# Changes to an antibody Fv against a Bacillota acyl carrier protein

The starting design is an antibody Fv that sits with both chains against its target, an acyl carrier protein from Bacillota. All structures and binding outcomes here come from computation, and none has been measured.

Target sequence: MSKVSETVFKCHTKLMKERGIERESCAELEVRRANGIDSLGIVNLILDIEEELNIDMDEYLPSIRKCKTIGEIVNIIENACA

Starting design: VH: QVQLQQSGAELVKPGASVKLSCKASGYDSDGIEFYWVKQRPGQGLEWIGEITINSGQSNFNEKFKSKATLTVDKSSSTAYMQLSSLTSEDSAVYYCTRFDDDQYWGQGTLVTVSA VL: DIQMTQSPASLSVSVGETVTITCRASENIKFAVAWYQQKQGKSPQLLVYATELLDDGVPSRFSGSGSGTQYSLKINSLQSEDFGSYYCQHYRLRQSTFGGGTKLEIK

Predicted starting complex, target first:
Amino acid sequence: MSKVSETVFKCHTKLMKERGIERESCAELEVRRANGIDSLGIVNLILDIEEELNIDMDEYLPSIRKCKTIGEIVNIIENACA
Amino acid sequence: QVQLQQSGAELVKPGASVKLSCKASGYDSDGIEFYWVKQRPGQGLEWIGEITINSGQSNFNEKFKSKATLTVDKSSSTAYMQLSSLTSEDSAVYYCTRFDDDQYWGQGTLVTVSA
Amino acid sequence: DIQMTQSPASLSVSVGETVTITCRASENIKFAVAWYQQKQGKSPQLLVYATELLDDGVPSRFSGSGSGTQYSLKINSLQSEDFGSYYCQHYRLRQSTFGGGTKLEIK
């Protein structure tokens, strides 16, 4: 498991817990309100990830908005860090 | 799709308290948070705070921490805001909103504080 | 609290003109900016989030931009239905503040 995937899953799990959702994040989880992610939540998730990884993902926001699963977000960020 | 139905207008005296409600209905995946916003007549928007439906935890703008109390009844999908120690500065329309892909706002509740 | 200073407070313009509204934050808000439209007597509606991402159904004549502490909403080729009030909002770190608003009026 990459540092990117560990960080994304950690940030998403924390976001879900803050919203009362008791579930561990994984790549198969969908980007949906039921998994703690709405229009504003996606930005807060990305900002948490940026801080943990100390990266700037501004140019990738449009691509991340189109993602349907957490795994798709991980892939975009891994490619950005490569 | 979500509809947010807010309680009716309130006319109250200074020093009193009022409890406003915001009921979500329709086909809805559970909203994560209810947000409350204040708007005085002819003025802009002020964020009051938010409450997480599943946990009942609240987060507030510091300006409103001692003024507002947020609660939720998960079984009825209803959020409540109690405003205490009312003054004329509390006269406003109060909106509730829930964020999802399409963002939903209630119709607003007018509170008038008059001696 | 992070303050949001929005300008101008009001603007009189004609249909077809281009309008730019700006917001300055007291601290870096790292693209956590939304823009709202509010028509007379109605609830606000989201136009833009994450600085530049249009909400579904919002016409492409609206665009957002900015970084750090300074952000803008641009309306190209203004239409008659665009008159109303506009507000910026930051939502960084699960806190939020609205700008003071811009009233967009027909000239």
């Amino acid at each position: 498991m990459s540092k990117v995937s560990e960080t994304v899953f950690k940030c998403h799990t924390k976001l879900m817990k803050e919203r009362g959702i008791e579930r561990e994040s994984c790549a198969e989880l969908e980007v949906r309100r039921a998994n703690g992610i709405d229009s504003l939540g996606i930005v807060n998730l990305i900002l948490d990830i940026e801080e943990e990884l100390n990266i700037d993902m501004d140019e990738y926001l449009p691509s991340i908005r189109k993602c349907k699963t957490i795994g798709e977000i991980v892939n975009i960020i891994e490619n950005a860090c490569a | 799709q979500v509809q947010l139905q807010q309680s009716g207008a309130e006319l109250v005296k200074p020093g009193a308290s009022v409890k406003l409600s915001c009921k979500a209905s329709g086909y809805d995946s559970d909203g994560i948070e209810f947000y409350w916003v204040k708007q005085r007549p002819g003025q802009g928007l002020e964020w009051i705070g938010e409450i997480t439906i599943n946990s009942g935890q609240s987060n507030f703008n510091e300006k409103f921490k001692s003024k507002a109390t947020l609660t939720v009844d998960k079984s009825s999908s209803t959020a409540y805001m109690q405003l205490s120690s009312l003054t004329s500065e509390d006269s406003a329309v109060y909106y509730c909103t829930r964020f999802d892909d399409d963002q939903y706002w209630g119709q607003g509740t007018l509170v008038t504080v008059s001696a | 609290d992070i303050q949001m200073t929005q300008s101008p407070a009001s603007l009189s313009v004609s249909v077809g003109e281009t309008v730019t509204i700006t917001c300055r934050a007291s601290e870096n808000i790292k693209f956590a900016v939304a823009w709202y439209q509010q028509k007379q007597g109605k609830s606000p509606q989201l136009l833009v989030y994450a600085t530049e991402l249009l909400d579904d159904g919002v016409p492409s004549r609206f665009s957002g931009s900015g970084s750090g502490t300074q952000y803008s909403l641009k309306i190209n080729s203004l239409q008659s239905e665009d008159f109303g009030s506009y507000y910026c909002q930051h939502y960084r770190l699960r806190q939020s503040t609205f700008g003071g608003g811009t009233k967009l009026e027909i000239k």

Numbering is sequential along each chain. Binder residues are labelled heavy or light, and all others belong to the target.

The heavy chain sets acidic side chains against target Arg19 and Arg33, with heavy Ile32 touching both arginines and heavy Phe99 resting on Asp38 and Leu40. The light chain covers helical surface that includes Val43, Glu50, Pro62 and Arg65. Each round modifies the incumbent, the best design so far.

## Round 1: tyrosine in place of heavy Ile32

On this prediction, tyrosine in place of heavy Ile32 would make binding stronger. The ring keeps target Arg19, Arg33 and Gly36, trades Asp38 for Ile21, and adds a hydrogen bond to the Arg33 backbone. Its greater reach and polar tip plausibly suit this loop. The change carries forward.

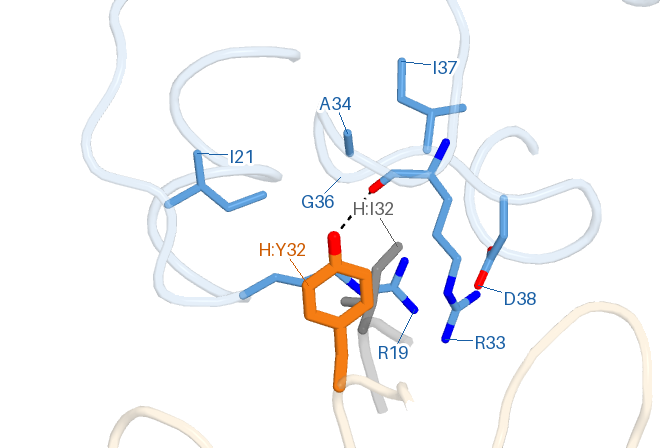
Tyrosine (orange) in place of heavy Ile32 (gray), with target residues including Arg19, Ile21 and Arg33 in blue. In every panel, a dashed line is a polar contact in that particular model; only those that persist from model to model count as bonds in the text.

## Round 2: arginine in place of light Lys30, valine in place of light Tyr91

Checked in silico, this pair looks like an upgrade. Light Arg30 keeps the lysine's contact with target Leu47 and its salt bridge to Glu50, but drops the bridge to Asp56. Light Val91 only grazes Leu40, where tyrosine covered Leu40 and Val43.

The benefit may be indirect, since light Leu93 now meets Asn44 and light Arg94 hydrogen-bonds to the Glu18 backbone. Both changes are kept.

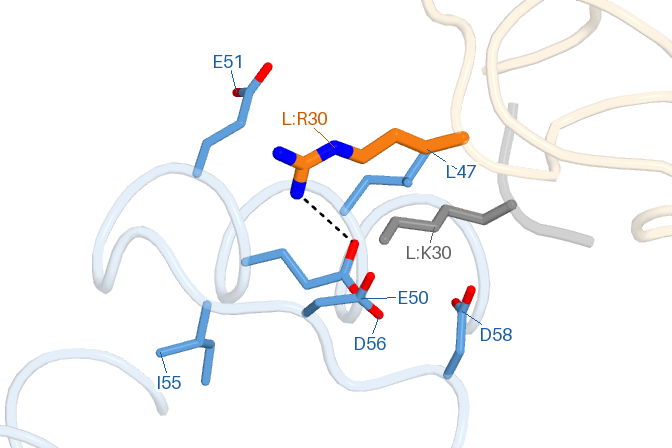
Arginine in place of light Lys30, near target Leu47, Glu50 and Asp56.

## Round 3: tyrosine in place of heavy Asp101, histidine in place of light Arg94

With these two changes, predicted binding stays put. The tyrosine gives up aspartate's hydrogen bonds to target Ser39, and the histidine loses the bond to the Glu18 backbone. A salt bridge gained between heavy Asp28 and Arg33 may compensate. The incumbent stands.

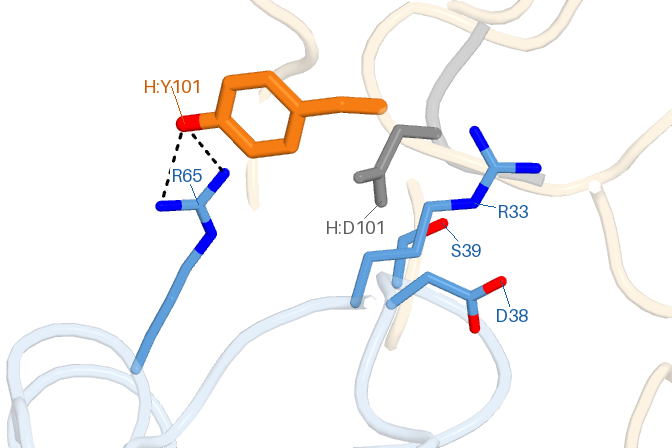
Tyrosine in place of heavy Asp101, near target Asp38 and Ser39.

## Round 4: phenylalanine in place of heavy Asp30, tyrosine in place of heavy Asp100

As modelled, the two aromatics would leave binding about the same. Heavy Phe30 loses the salt bridge to target Arg33 and finds no lasting partner, while heavy Tyr100 lies against that arginine, which its predecessor only brushed. The effects may cancel, and neither change is kept.

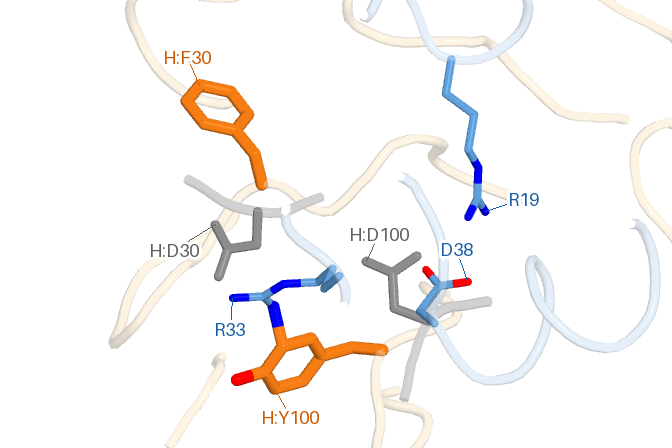
Phenylalanine in place of heavy Asp30 and tyrosine in place of heavy Asp100, with target Arg19, Arg33 and Asp38.

## Round 5: serine in place of heavy Tyr32, isoleucine in place of light Leu53

In silico, this combination looks like a wash. Serine loses the ring's hydrogen bonds and only skims target Arg19 and Arg33. The isoleucine keeps Arg65 and adds Leu61, and heavy Asp100 settles against Arg33, perhaps offsetting the loss. The incumbent remains.

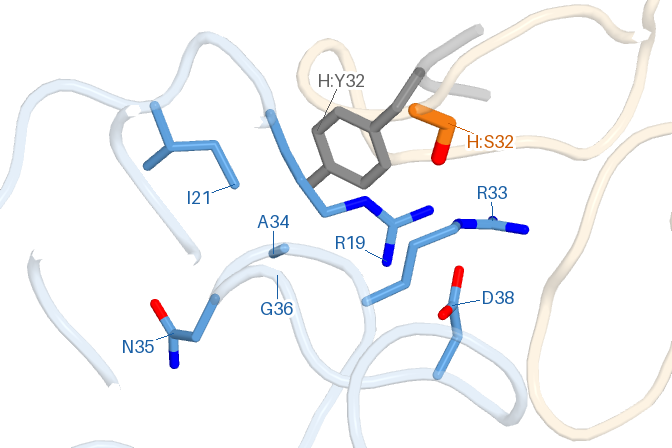
Serine in place of heavy Tyr32, near target Arg19, Ile21 and Arg33.

## Round 6: tryptophan in place of heavy Tyr32, asparagine in place of light Leu53

With this pair, computed binding goes down. Tryptophan still meets target Arg19, Ile21 and Gly36, but lacks tyrosine's hydrogen bonds to the Arg33 and Gly36 backbone. The polar asparagine hardly reaches Arg65, on which leucine rested. Either loss could matter, and both changes are dropped.

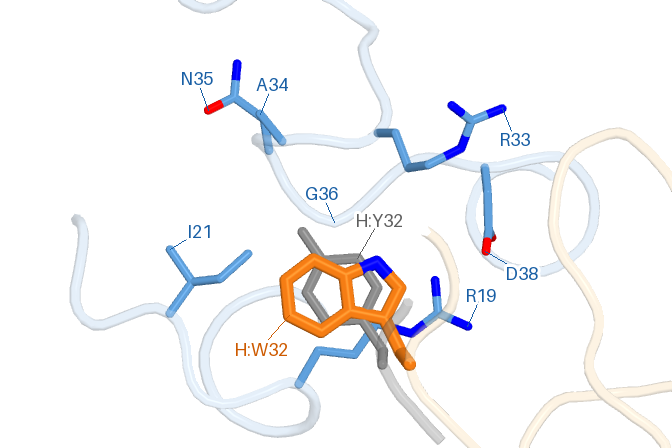
Tryptophan in place of heavy Tyr32, near target Arg19, Arg33 and Gly36.

## Round 7: leucine in place of light Phe31, asparagine in place of light Arg94

On this prediction, the two changes would make binding much weaker. Light Phe31 covers a hydrophobic patch of target Val43, Ile46, Leu47 and Leu61, whereas leucine reaches only Leu61 and Asp58. The asparagine loses the Glu18 backbone bond. Round 3 tolerates losing that bond, so the uncovered patch is the likelier cause. Neither change stays.

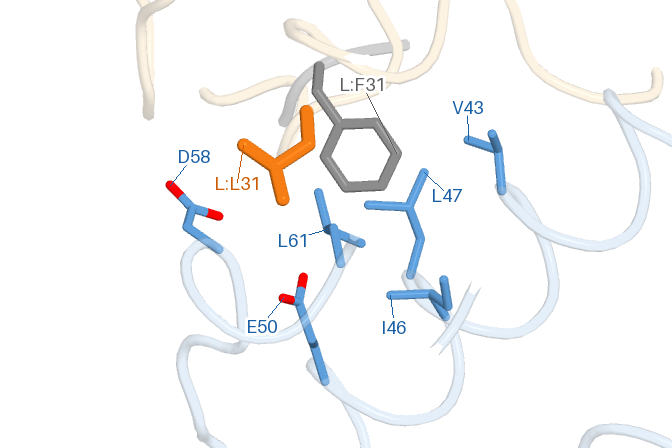
Leucine in place of light Phe31, with target Val43, Ile46, Leu47 and Leu61.

## Round 8: leucine in place of heavy Phe99, proline in place of light Arg94

Checked in silico, this pair looks like a large downgrade. Leucine still touches target Leu40, but proline loses the Glu18 bond. The binder shifts, and heavy Tyr32 loses Arg19, Ile21 and its Arg33 hydrogen bond. Proline's rigid backbone may distort its loop, though the two effects cannot be separated. The incumbent holds.

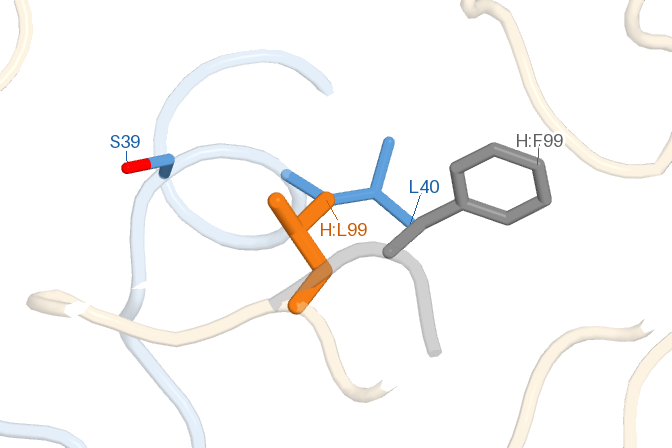
Leucine in place of heavy Phe99, beside target Ser39 and Leu40.

## Round 9: asparagine in place of heavy Ser55

With this change, predicted binding holds level. Serine has no stable contact, and asparagine only brushes target Lys17, Glu18 and Gly20, suggesting a peripheral position. Serine stays.

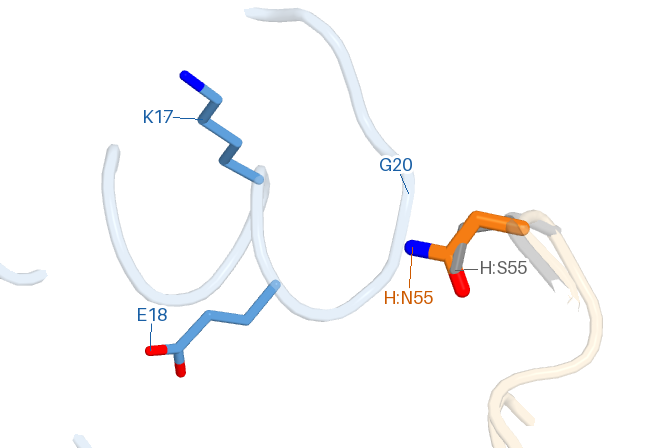
Asparagine in place of heavy Ser55, near target Lys17, Glu18 and Gly20.

## Round 10: valine in place of heavy Phe99, tyrosine in place of light Arg94

As modelled, these changes would weaken binding. Valine retains target Leu40 and tyrosine retains the Glu18 backbone bond, so the direct contacts do not explain the result. Elsewhere, heavy Asn54 loses a bond to the Arg19 backbone and light Leu93 slips from Asn44, although light Arg30 gains a bridge to Asp56. Both changes are discarded.

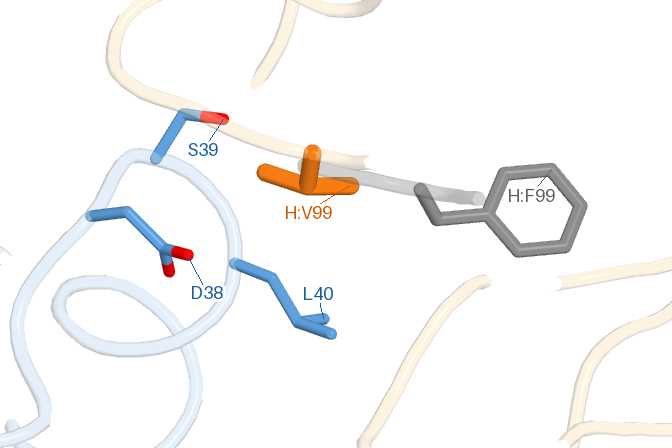
Valine in place of heavy Phe99, beside target Asp38, Ser39 and Leu40.

## Round 11: isoleucine in place of heavy Thr52, leucine in place of light Arg30

In silico, this combination looks like a severe downgrade. The variant cannot be placed reliably on the target, so its contacts are unknown. In the incumbent, heavy Thr52 touches Arg19, and light Arg30 makes a salt bridge to Glu50 that leucine cannot form. Lost charge or added bulk could be responsible. The incumbent stands.

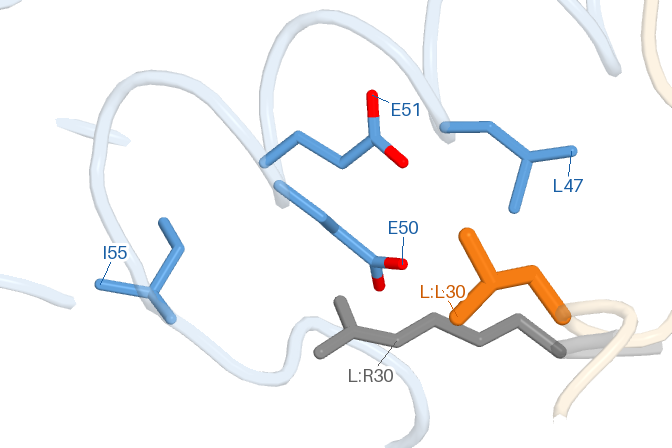
Leucine in place of light Arg30, laid onto the earlier design's pose near target Leu47 and Glu50.

## Round 12: arginine in place of heavy Asp101, methionine in place of light Leu93

With this pair, computed binding stays put. The arginine forfeits the hydrogen bonds to target Ser39 and brings positive charge near Arg33. The flexible methionine adds Leu15 to leucine's contacts with Arg19, Leu40 and Asn44, though the backbone bond to Asn44 goes. The added contact may balance the losses. Neither change is kept.

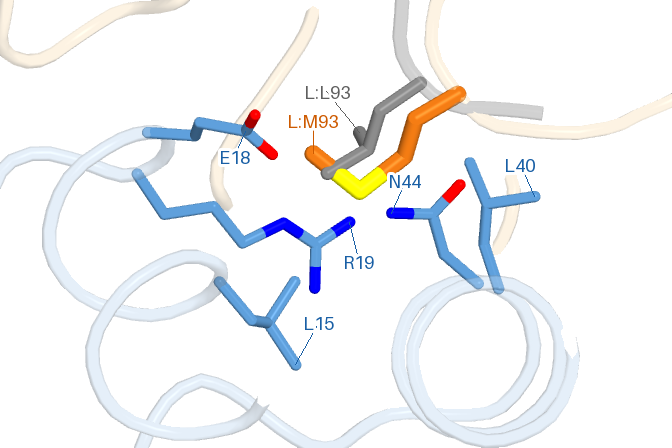
Methionine in place of light Leu93, among target Leu15, Arg19, Leu40 and Asn44.

## Round 13: tyrosine in place of heavy Phe99, proline in place of heavy Asp102

On this prediction, the two changes would strengthen binding. Tyrosine rests on target Leu40 as phenylalanine does, and neither residue at heavy 102 holds a contact. Light Glu52 gains Pro62, while heavy Arg98 comes near the like-charged Arg33. These contacts explain little, though proline may steady the loop. Both changes carry forward.

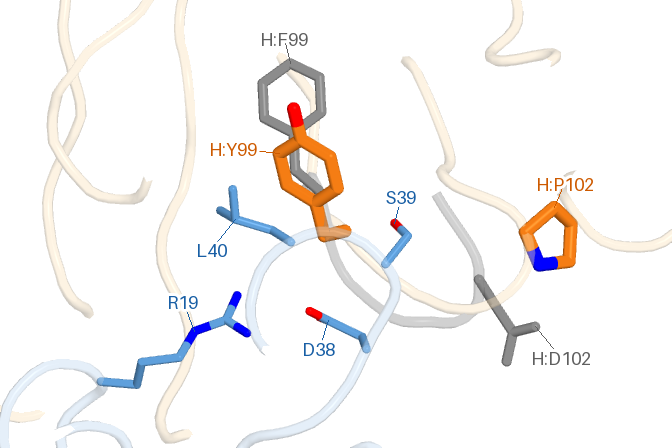
Tyrosine in place of heavy Phe99 and proline in place of heavy Asp102, with target Asp38, Ser39 and Leu40 and the old binder laid onto the new pose.

## Round 14: tyrosine in place of light Phe31

Checked in silico, this single change looks like a large downgrade. Tyrosine hydrogen-bonds to target Glu50 and touches Leu47, Asp58 and Leu61, but leaves Val43 and Ile46. Leucine in round 7 loses those two as well, which suggests that covering them is worth more than a new polar bond. Phenylalanine stays.

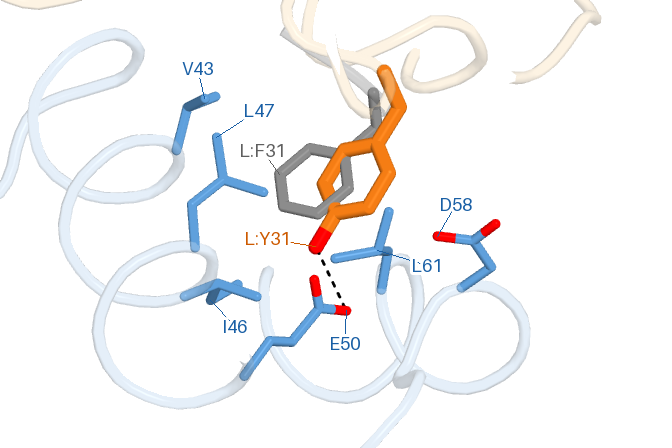
Tyrosine in place of light Phe31, with target Val43, Ile46, Glu50 and Leu61.

## Round 15: tyrosine in place of heavy Glu33, threonine in place of heavy Asn54

With these changes, predicted binding falls sharply. Tyrosine touches target Arg19 but cannot replace glutamate's salt bridge. Threonine leaves Gly20 and bonds to the Arg19 backbone instead. Heavy Tyr35 also loses Leu40, and light Glu52 loses Pro62. The missing charge pair is a plausible cause, though it is not tested alone. The incumbent remains.

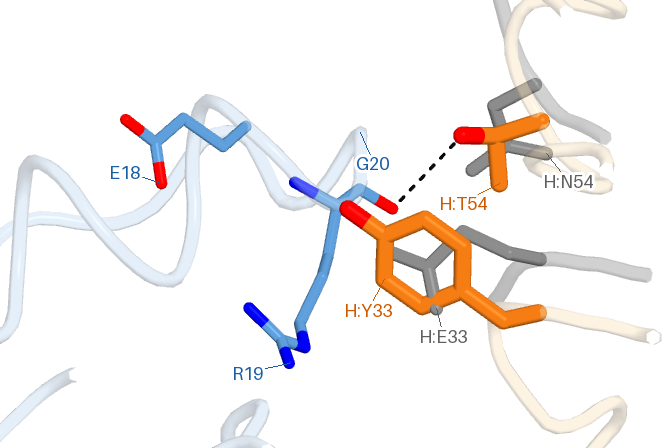
Tyrosine in place of heavy Glu33 and threonine in place of heavy Asn54, near target Glu18, Arg19 and Gly20.

## Round 16: leucine in place of heavy Tyr32, proline in place of heavy Ile53

As modelled, this pair would make binding stronger. Leucine keeps target Arg19, Ile21 and Arg33 without tyrosine's hydrogen bonds. The backbone of heavy Ser29 now bonds to Arg33, and light Phe31 gains Glu50. Heavy 53 has no lasting contact before or after, so any effect of proline is probably on loop shape. Both changes are kept.

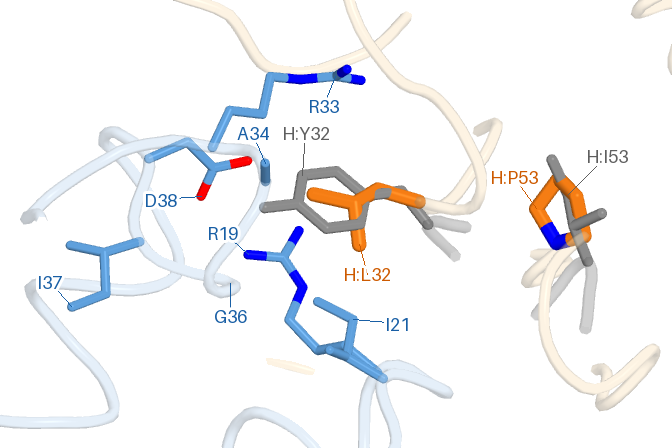
Leucine in place of heavy Tyr32 and proline in place of heavy Ile53, with target Arg19, Ile21 and Arg33.

## The resulting design

The best design overall comes from round 16 and carries heavy Leu32, Pro53, Tyr99 and Pro102 with light Arg30 and Val91. It is predicted to bind far better than the start, and its interface is modelled with confidence.

Final design: VH: QVQLQQSGAELVKPGASVKLSCKASGYDSDGLEFYWVKQRPGQGLEWIGEITPNSGQSNFNEKFKSKATLTVDKSSSTAYMQLSSLTSEDSAVYYCTRYDDPQYWGQGTLVTVSA VL: DIQMTQSPASLSVSVGETVTITCRASENIRFAVAWYQQKQGKSPQLLVYATELLDDGVPSRFSGSGSGTQYSLKINSLQSEDFGSYYCQHVRLRQSTFGGGTKLEIK

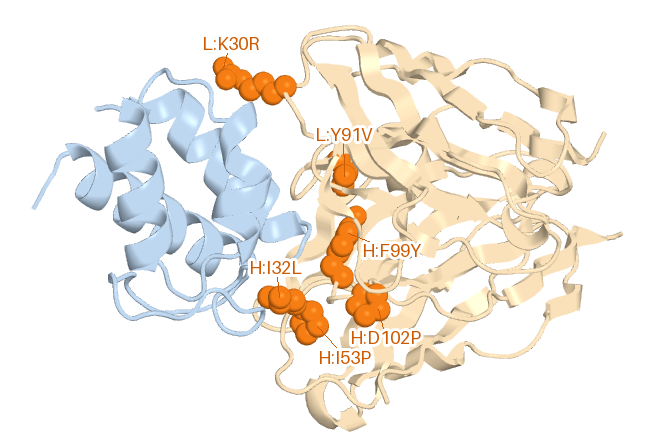
The whole final complex, with the target pale blue, the binder pale orange and side chains that differ from the start as orange spheres.

## What this target wants

The predictions favor phenylalanine at light 31, covering target Val43, Ile46, Leu47 and Leu61. They also favor complementary charges, with heavy Glu33 facing Arg19 and a basic residue at light 30 facing Glu50, and an aromatic ring at heavy 99 over Leu40. The evidence for those three positions comes from paired changes.

Heavy 32 does well with a side chain that spans Arg19, Ile21 and Arg33, either tyrosine or, alongside heavy Pro53, leucine. Light Leu93 against Asn44, light Arg94 at Glu18, and light Tyr49 and Leu53 at Arg65 fill out the modelled interface. Prolines at heavy 53 and 102, away from direct contact, each belong to a favored pair.

The clearest thing to avoid is a hydroxyl on the ring at light 31. The predictions also disfavor the pairs that shrink light 31 or heavy 99, remove the charge at heavy 33 or light 30, or combine tryptophan at heavy 32 with asparagine at light 53.